# Nanobody substitutions at a helix and strand edge of acylphosphatase

The surface of acylphosphatase covered by this nanobody consisted of an exposed helix, the edge of the neighboring β-sheet and the hydrophobic side chains between them. Acidic residues lay along both the helix and the edge strand.

Target sequence: MAQKTIRAVVSGRVQGVCFRAYTREAALRYGVKGWVRNLPDGSVEALVSGDADRVERMIAWLHQGPPSSRVSRVTLEEIEPPDEQFTAFEIRYW

Starting nanobody sequence: AVQLQASGGGFVQPGGSLRLSCAASGFTFSEYIMGWFRQAPGKEREFVSAIFWRGGVTYYADSVKGRFTISRDNSKNTVYLQMNSLRAEDTATYYCARRNPRDYGSLDSESTADVWGQGTQVTVSS

In silico complex, binder last:
């Protein structure tokens, strides 16, 4: 299975709705690693890494978001995986 | 050589259907997001649809959503566009394209393809 590392920026009503916590829960459920954080402009940024099939499922989830959110746009970029592999999916604050 | 060959266009009446195919060669097809774009005479080329590596995520321009379906068969190195409920405004040359992994942008953006096919004409007319 090809490995993919994707940077996603999710826009809409996505902060203040537990988006980051639900993202971590979804990442654990789909079996992907990386991190999620809030951005100053009101969007949510996630780095999602794993098998291509699992990353696709996670990206589909990011377009939906948690029940109280309204996702209006997701932008994506494939990036080089970092030298050190992720061991978990974490919430970042910086 | 990296090549994309689109086919399946033709003349069709409004409300009809066509299925476009795009055969890929010269690269590892399953590693790339693929897309369809179109260009009507005198207009800018515009995004139609995109499909992820395994087909689990698909994107459509608002103007075609609900009428067009993108799919892929990685064993045949081919991406498809099933076009239903065709309208006169769908008349265009349709191009398949390989998306640049380092610059997907938003997946409704046309600016980020790095390989283009030659195109196939779709004409919808009474």

All structures were modelled, and whether a substitution strengthened, weakened or maintained binding was decided by computation rather than measurement.

In the starting model, the binder's CDR2 loop lay against the target helix around E56, while CDR3 made backbone hydrogen bonds with target L76 and E78 on the strand. CDR1 reached target K4. Each step made one substitution in the binder and compared the result with the parent sequence, meaning the best design up to that point.

## Step 1: G55M

Methionine replaced binder G55, a CDR2 residue that only grazed target E56. Computed binding went down, and glycine stayed. The variant could not be placed reliably on the target; the loop may have needed backbone angles that glycine adopts most easily.

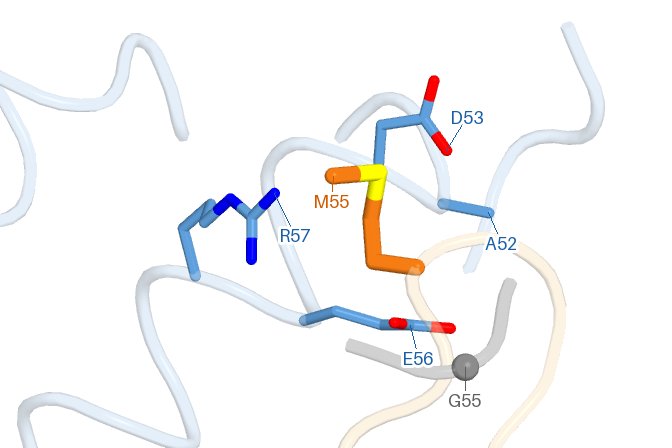
G55M laid onto the parent's pose, with the old residue in gray, the new side chain in orange and target A52, D53, E56 and R57 in blue. The close-ups each come from a single predicted structure, whose polar contacts are dashed; the description keeps to bonds found in a majority of the models.

## Step 2: F52N

Binder F52 in CDR2, which rested against target E56, I59 and L76, became asparagine. Predicted affinity decreased sharply, so F52 was retained. No dependable pose emerged. A small polar amide probably could not cover the hydrophobic surface between helix and strand as the ring had.

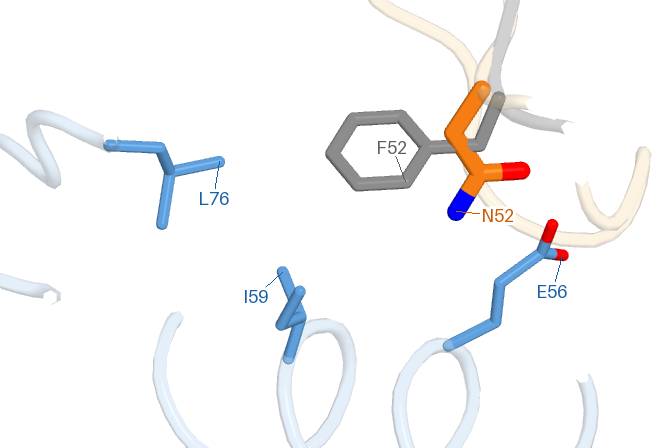
F52N overlaid on the parent's pose, with target E56, I59 and L76.

## Step 3: R54S

Serine replaced binder R54 in CDR2. The arginine had leaned on target D53 and E56, forming a salt bridge with D53 and a backbone hydrogen bond to E56. Computed binding went up, and R54S entered the parent sequence.

Serine gave up the salt bridge but kept the backbone bond and added a side-chain hydrogen bond to E56. Elsewhere, binder R99 gained a bond to the backbone of target L76, and binder Y104 shifted from target L76 to T75. Binder F52 lost contact with L76, and binder G56 lost its bond to E56. A short hydroxyl donor may have served better than a flexible, exposed ion pair, though the wider rearrangement could also have contributed.

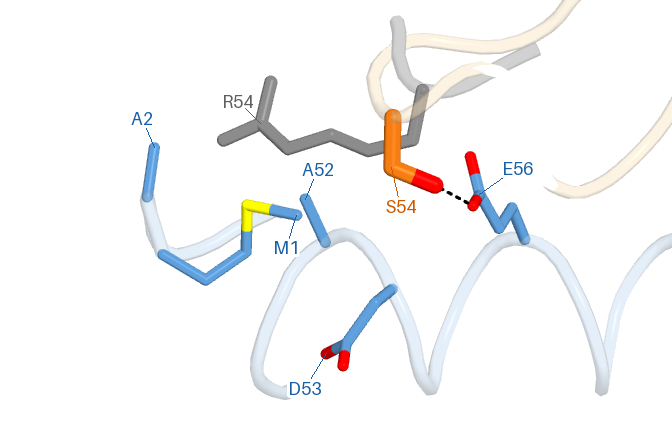
R54S with target M1, A2, A52, D53 and E56.

## Step 4: G56K

Binder G56 in CDR2, now only brushing target E56, became lysine. Predicted affinity was essentially unchanged, and the parent sequence stood. Lysine hardly engaged E56 either, suggesting that its charge found no partner. Binder R102 gained a salt bridge with target E80, while binder V57 lost contact with target A60.

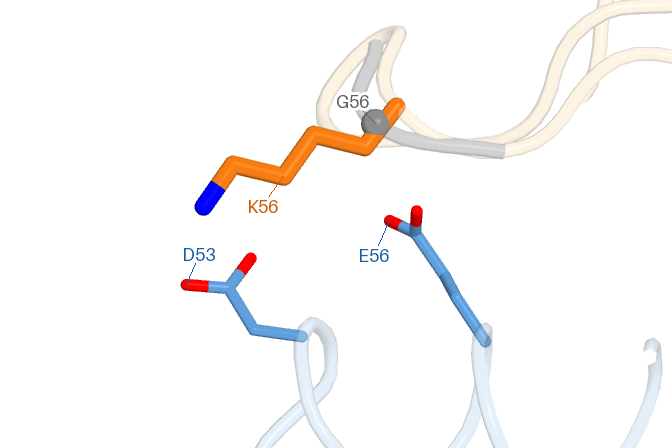
G56K beside target D53 and E56.

## Step 5: W53K

Lysine replaced binder W53 in CDR2, which contacted target K4, I6, A52, V55 and E56 and bonded to E56 through its backbone. The variant came out far behind in the prediction and was dropped. Its placement was uncertain, but a narrow, charged chain was probably a poor substitute for a broad ring spanning sheet and helix.

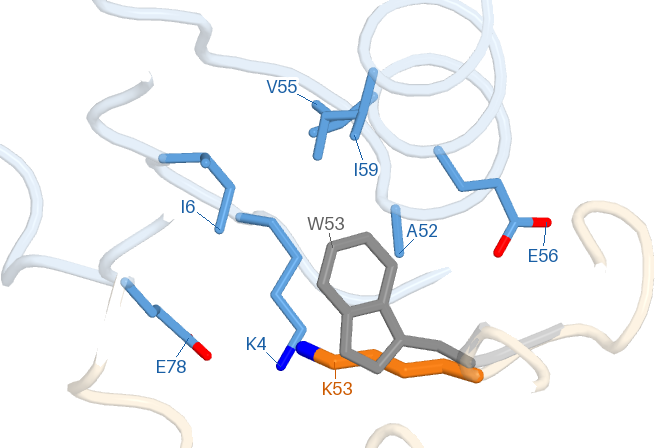
W53K superimposed on the parent's pose, with target K4, I6, A52, V55, E56, I59 and E78.

## Step 6: V57H

Binder V57 in CDR2, seated against target E56, R57 and A60, became histidine. Computed binding went down, and valine remained. Histidine still touched E56 and A60 but no longer target R57, so the compact, branched valine may have fitted the helix surface better.

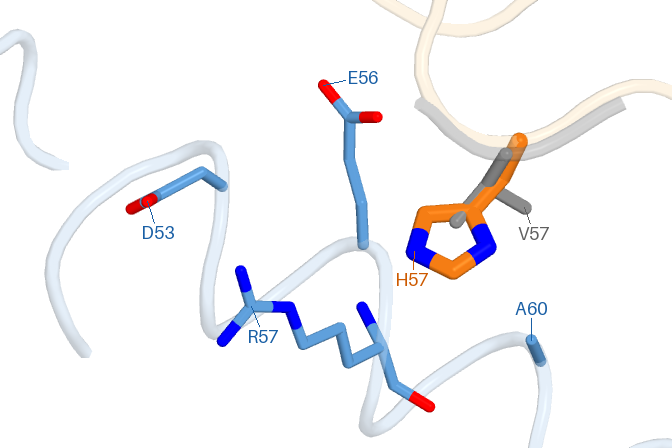
V57H with target D53, E56, R57 and A60.

## Step 7: G55P

Proline took the place of binder G55, at the fringe of target E56. Predicted affinity decreased steeply, leaving the parent sequence unchanged. There was no reliable pose to inspect. Proline restricts the backbone and removes an amide hydrogen, either of which could have distorted the CDR2 turn.

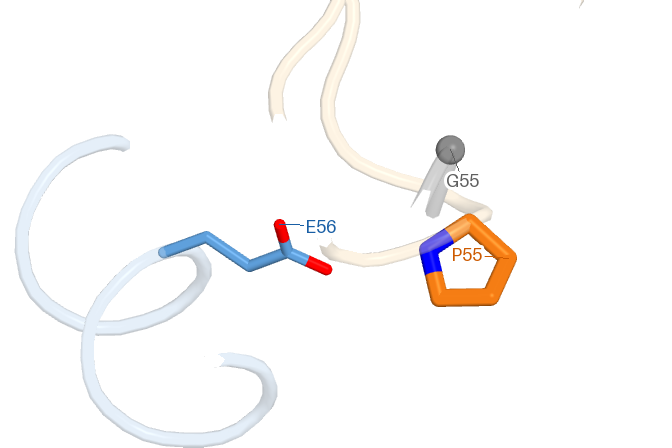
G55P laid onto the parent's pose near target E56.

## Step 8: G55A

Binder G55, with its marginal contact to target E56, was changed to alanine. Computed binding went far down, and glycine was kept. The pose was again uncertain. Since a methyl group fared worse than methionine, bulk alone did not explain the pattern; a need for glycine's backbone freedom seemed more likely.

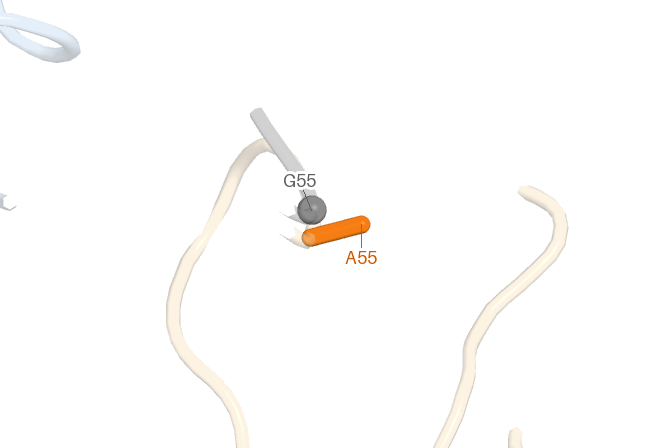
G55A, with no target residue near enough to draw.

## Step 9: P101H

Histidine replaced binder P101 in CDR3, which lay against target E78 and shared a backbone hydrogen bond with it. The variant came out behind in the prediction and was set aside.

Histidine only skimmed target K4 and E78. Binder R99 lost its bond to target L76, and binder Y104 moved from target T75 and E77 to L76. New backbone bonds from binder V57 and Y104 apparently did not compensate. Proline's rigidity may have kept CDR3 aligned with the strand.

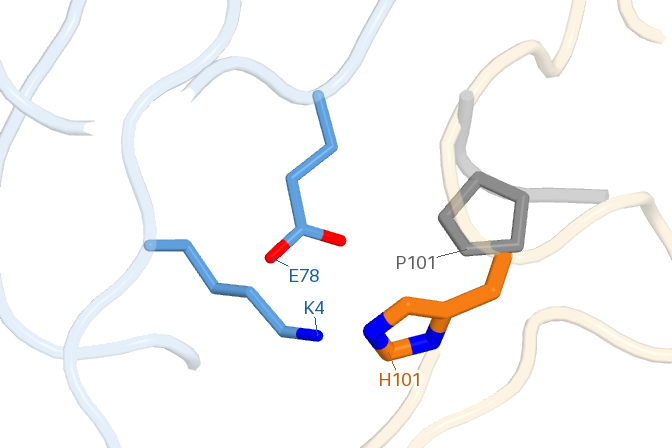
P101H with target K4 and E78.

## Step 10: P101Y

Binder P101, the backbone partner of target E78, became tyrosine. Predicted affinity decreased, so proline stayed. Tyrosine found no stable contact, and binder R99 again lost its bond. Binder Y104 traded target T75 for L76 and E78, and binder R102 gained a salt bridge with target E80. Both aromatic replacements suggested that loop shape mattered more here than added surface.

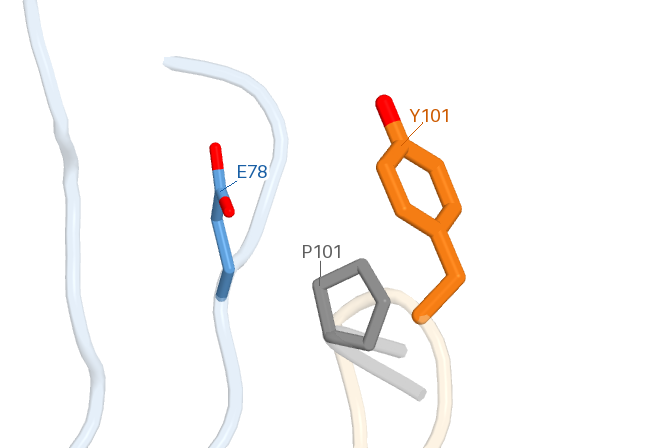
P101Y beside target E78.

## Step 11: S106D

Aspartate replaced binder S106 in CDR3, which lightly touched target R73, V74 and T75. Computed binding went down, and serine was retained.

Aspartate rested on R73 without forming a salt bridge. Binder R99 and W53 lost their hydrogen bonds and Y104 left target T75, although binder G56 and V57 gained backbone bonds to target E56 and W53 reached target I59. Accommodating the larger side chain may have shifted both loops.

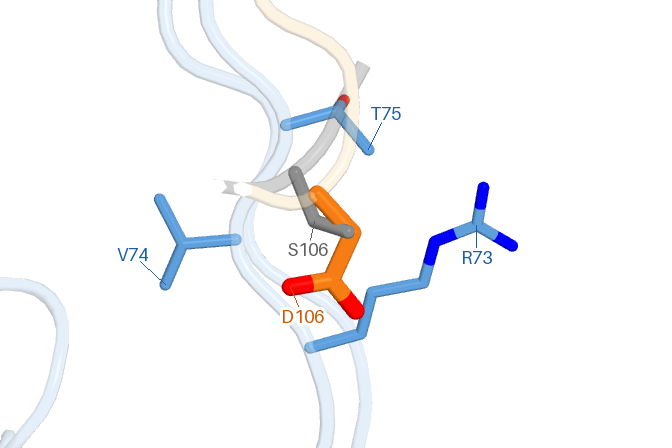
S106D with target R73, V74 and T75.

## Step 12: Y59T

Binder Y59 in CDR2 became threonine. The tyrosine had covered target A60 and H63, hydrogen bonding to the A60 backbone and to H63. This variant fell far behind in the prediction and was not kept. No trustworthy pose resulted; threonine was probably too short to span this part of the helix.

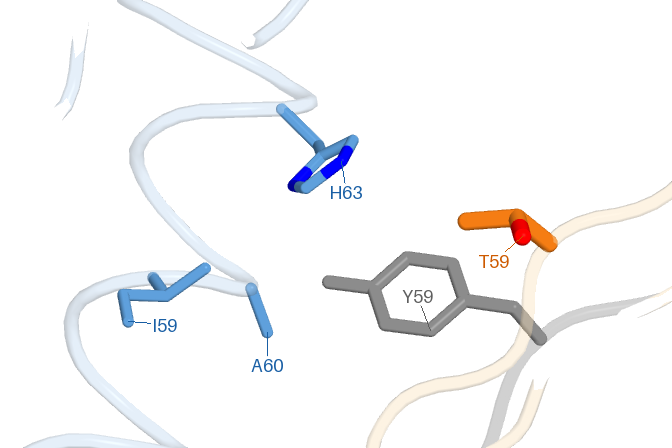
Y59T with target I59, A60 and H63.

## Step 13: R99N

Asparagine replaced binder R99 in CDR3, whose side chain bonded to the backbone of target L76. Predicted affinity decreased greatly, and arginine stayed. The complex could not be modelled with confidence. Asparagine can donate hydrogen bonds too, but it probably lacked the reach.

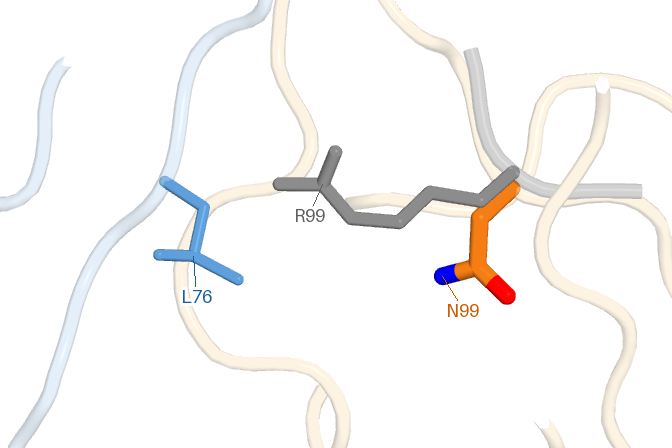
R99N near target L76.

## Step 14: Y59F

Phenylalanine replaced binder Y59, removing the hydroxyl that bonded to target A60 and H63. The variant came out ahead in the prediction, making R54S+Y59F the parent sequence.

The ring still lay against A60 and H63, and binder G56 regained its backbone bond to target E56. Together with Y59T, this suggested that the ring was the useful part. The hydroxyl's bonds may not have repaid the cost of shedding its water.

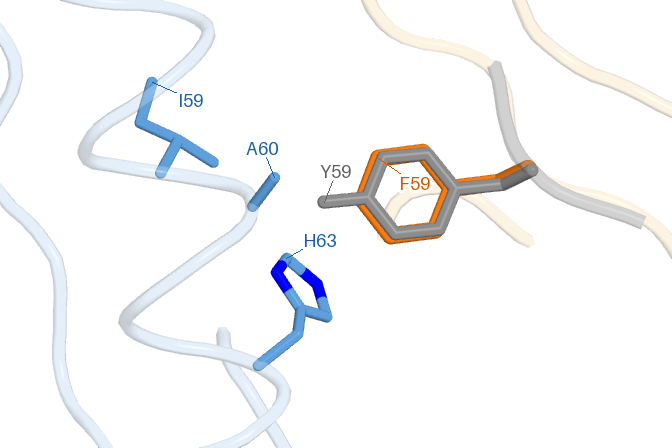
Y59F with target I59, A60 and H63.

## Step 15: S106R

Binder S106, still in faint contact with target R73, V74 and T75, became arginine. Computed binding went down sharply, and the substitution was discarded. Arginine pressed against target R73, while binder W53 and R99 lost their hydrogen bonds and binder Y104 lost contact with target V9. Crowding, compounded by adjacent positive charges, was a plausible cause.

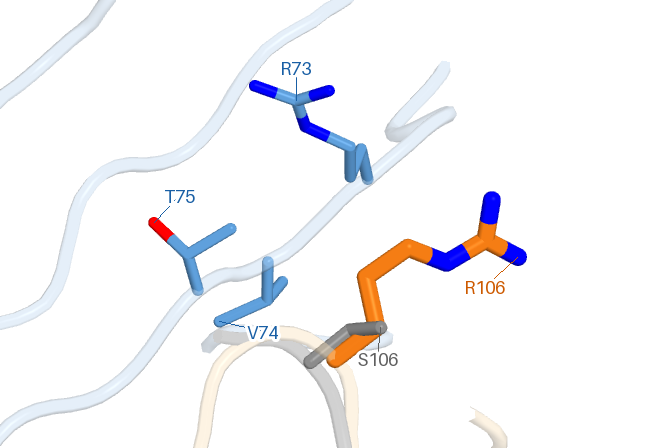
S106R beside target R73, V74 and T75.

## Step 16: W53H

Histidine replaced binder W53, which bridged target K4 and I6 on the sheet and A52, V55 and E56 on the helix. A large decrease in predicted affinity followed, so tryptophan remained. The pose was unreliable. Taken with W53K, this implied a need for tryptophan's broad hydrophobic face, which a smaller, more polar ring could not supply.

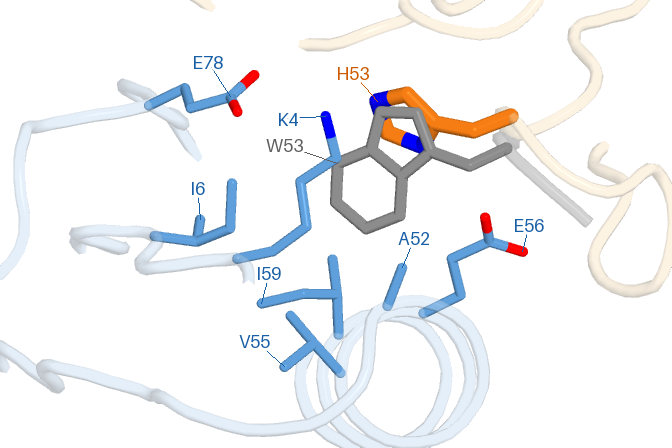
W53H with target K4, I6, A52, V55, E56, I59 and E78.

## Step 17: D103S

Binder D103 in CDR3, which scarcely reached target L76, became serine. Computed binding went up, and the parent sequence became R54S+Y59F+D103S.

Serine only brushed target L76 and E77, and binder Y104 lost a hydrogen bond to target T75, so the contacts did not explain the gain. Removing a negative charge from a loop facing target E77, E78 and E80 may have eased repulsion.

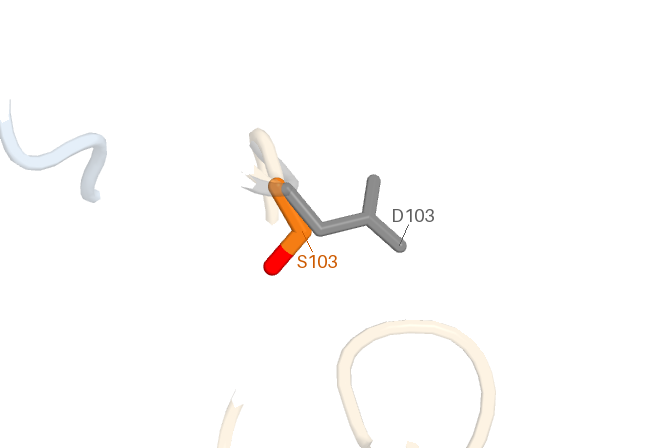
D103S, with no target residue close enough to show.

## Step 18: S106L

Leucine replaced binder S106, which now rested against target R73. The variant came out far behind in the prediction, and serine stayed. No convincing pose was obtained. Acidic, basic and hydrophobic replacements had all lost ground, pointing to limited room or to a role for the serine hydroxyl.

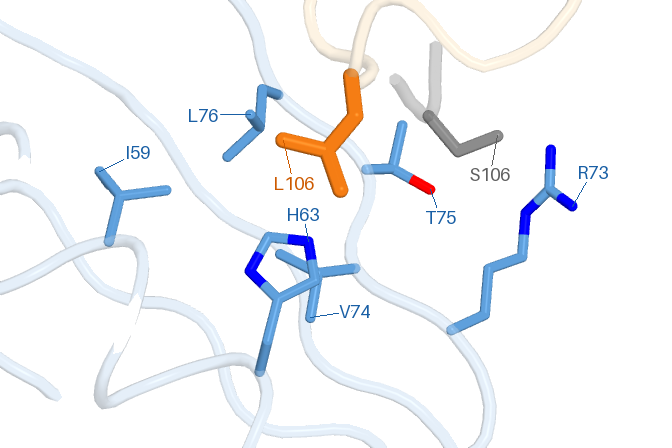
S106L overlaid on the parent's pose, with target I59, H63, R73, V74, T75 and L76.

## Step 19: E31D

Binder E31 in CDR1, whose backbone bonded to target K4, was shortened to aspartate. Predicted affinity held about level, and the parent sequence was kept. Aspartate made the same bond, which presumably depended little on side-chain length.

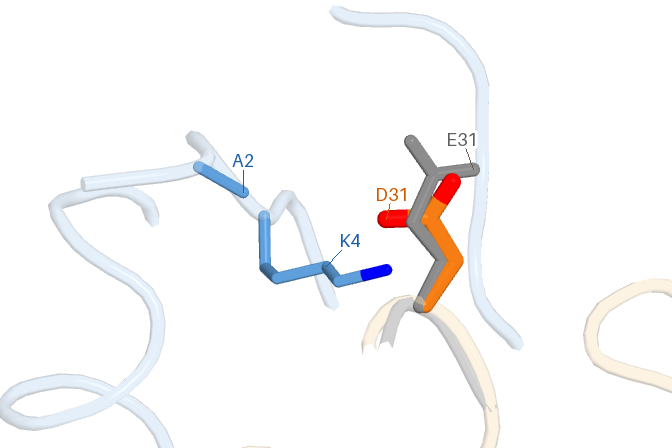
E31D with target A2 and K4.

## The design with R54S+Y59F+D103S

The best design in the series carried R54S+Y59F+D103S. It came out far ahead of the starting nanobody in the prediction, with a confidently modelled interface.

Final nanobody sequence: AVQLQASGGGFVQPGGSLRLSCAASGFTFSEYIMGWFRQAPGKEREFVSAIFWSGGVTFYADSVKGRFTISRDNSKNTVYLQMNSLRAEDTATYYCARRNPRSYGSLDSESTADVWGQGTQVTVSS

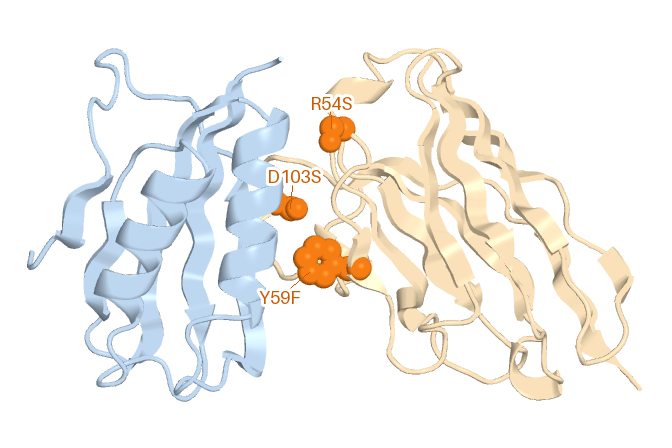
The whole final complex, with the target in pale blue, the binder in pale orange and the side chains of R54S+Y59F+D103S as orange spheres.

## What the predictions favored against this target

Along the helix, the predictions favored aromatic and hydrophobic coverage from CDR2: binder F52 over target I59, W53 between target I6 and V55, compact V57 beside target A60, and F59 against target A60 and H63. Target E56 was the polar anchor, held by the CDR2 backbone and the small hydroxyl side chain of binder S54. Glycine was preferred over every replacement tried at binder position 55.

Along the strand, they favored a CDR3 that paired backbone to backbone, binder P101 with target E78 and binder G105 with target L76, supported by the long side chain of binder R99. Serine was the preferred residue at binder positions 103 and 106. Binder R102, Y104, G105 and L107 all contacted the target but were never varied, so their side-chain preferences remained open.

The changes to avoid in the binder, according to the predictions, were replacing the rings at 52, 53 or 59 with smaller or charged groups, shortening R99, replacing G55 or P101, and enlarging S106. Positions 31 and 56 tolerated the substitutions tried. Side-chain salt bridges and hydrogen bonds were not always worth preserving, since computed binding went up when those of binder R54 and Y59 were given up.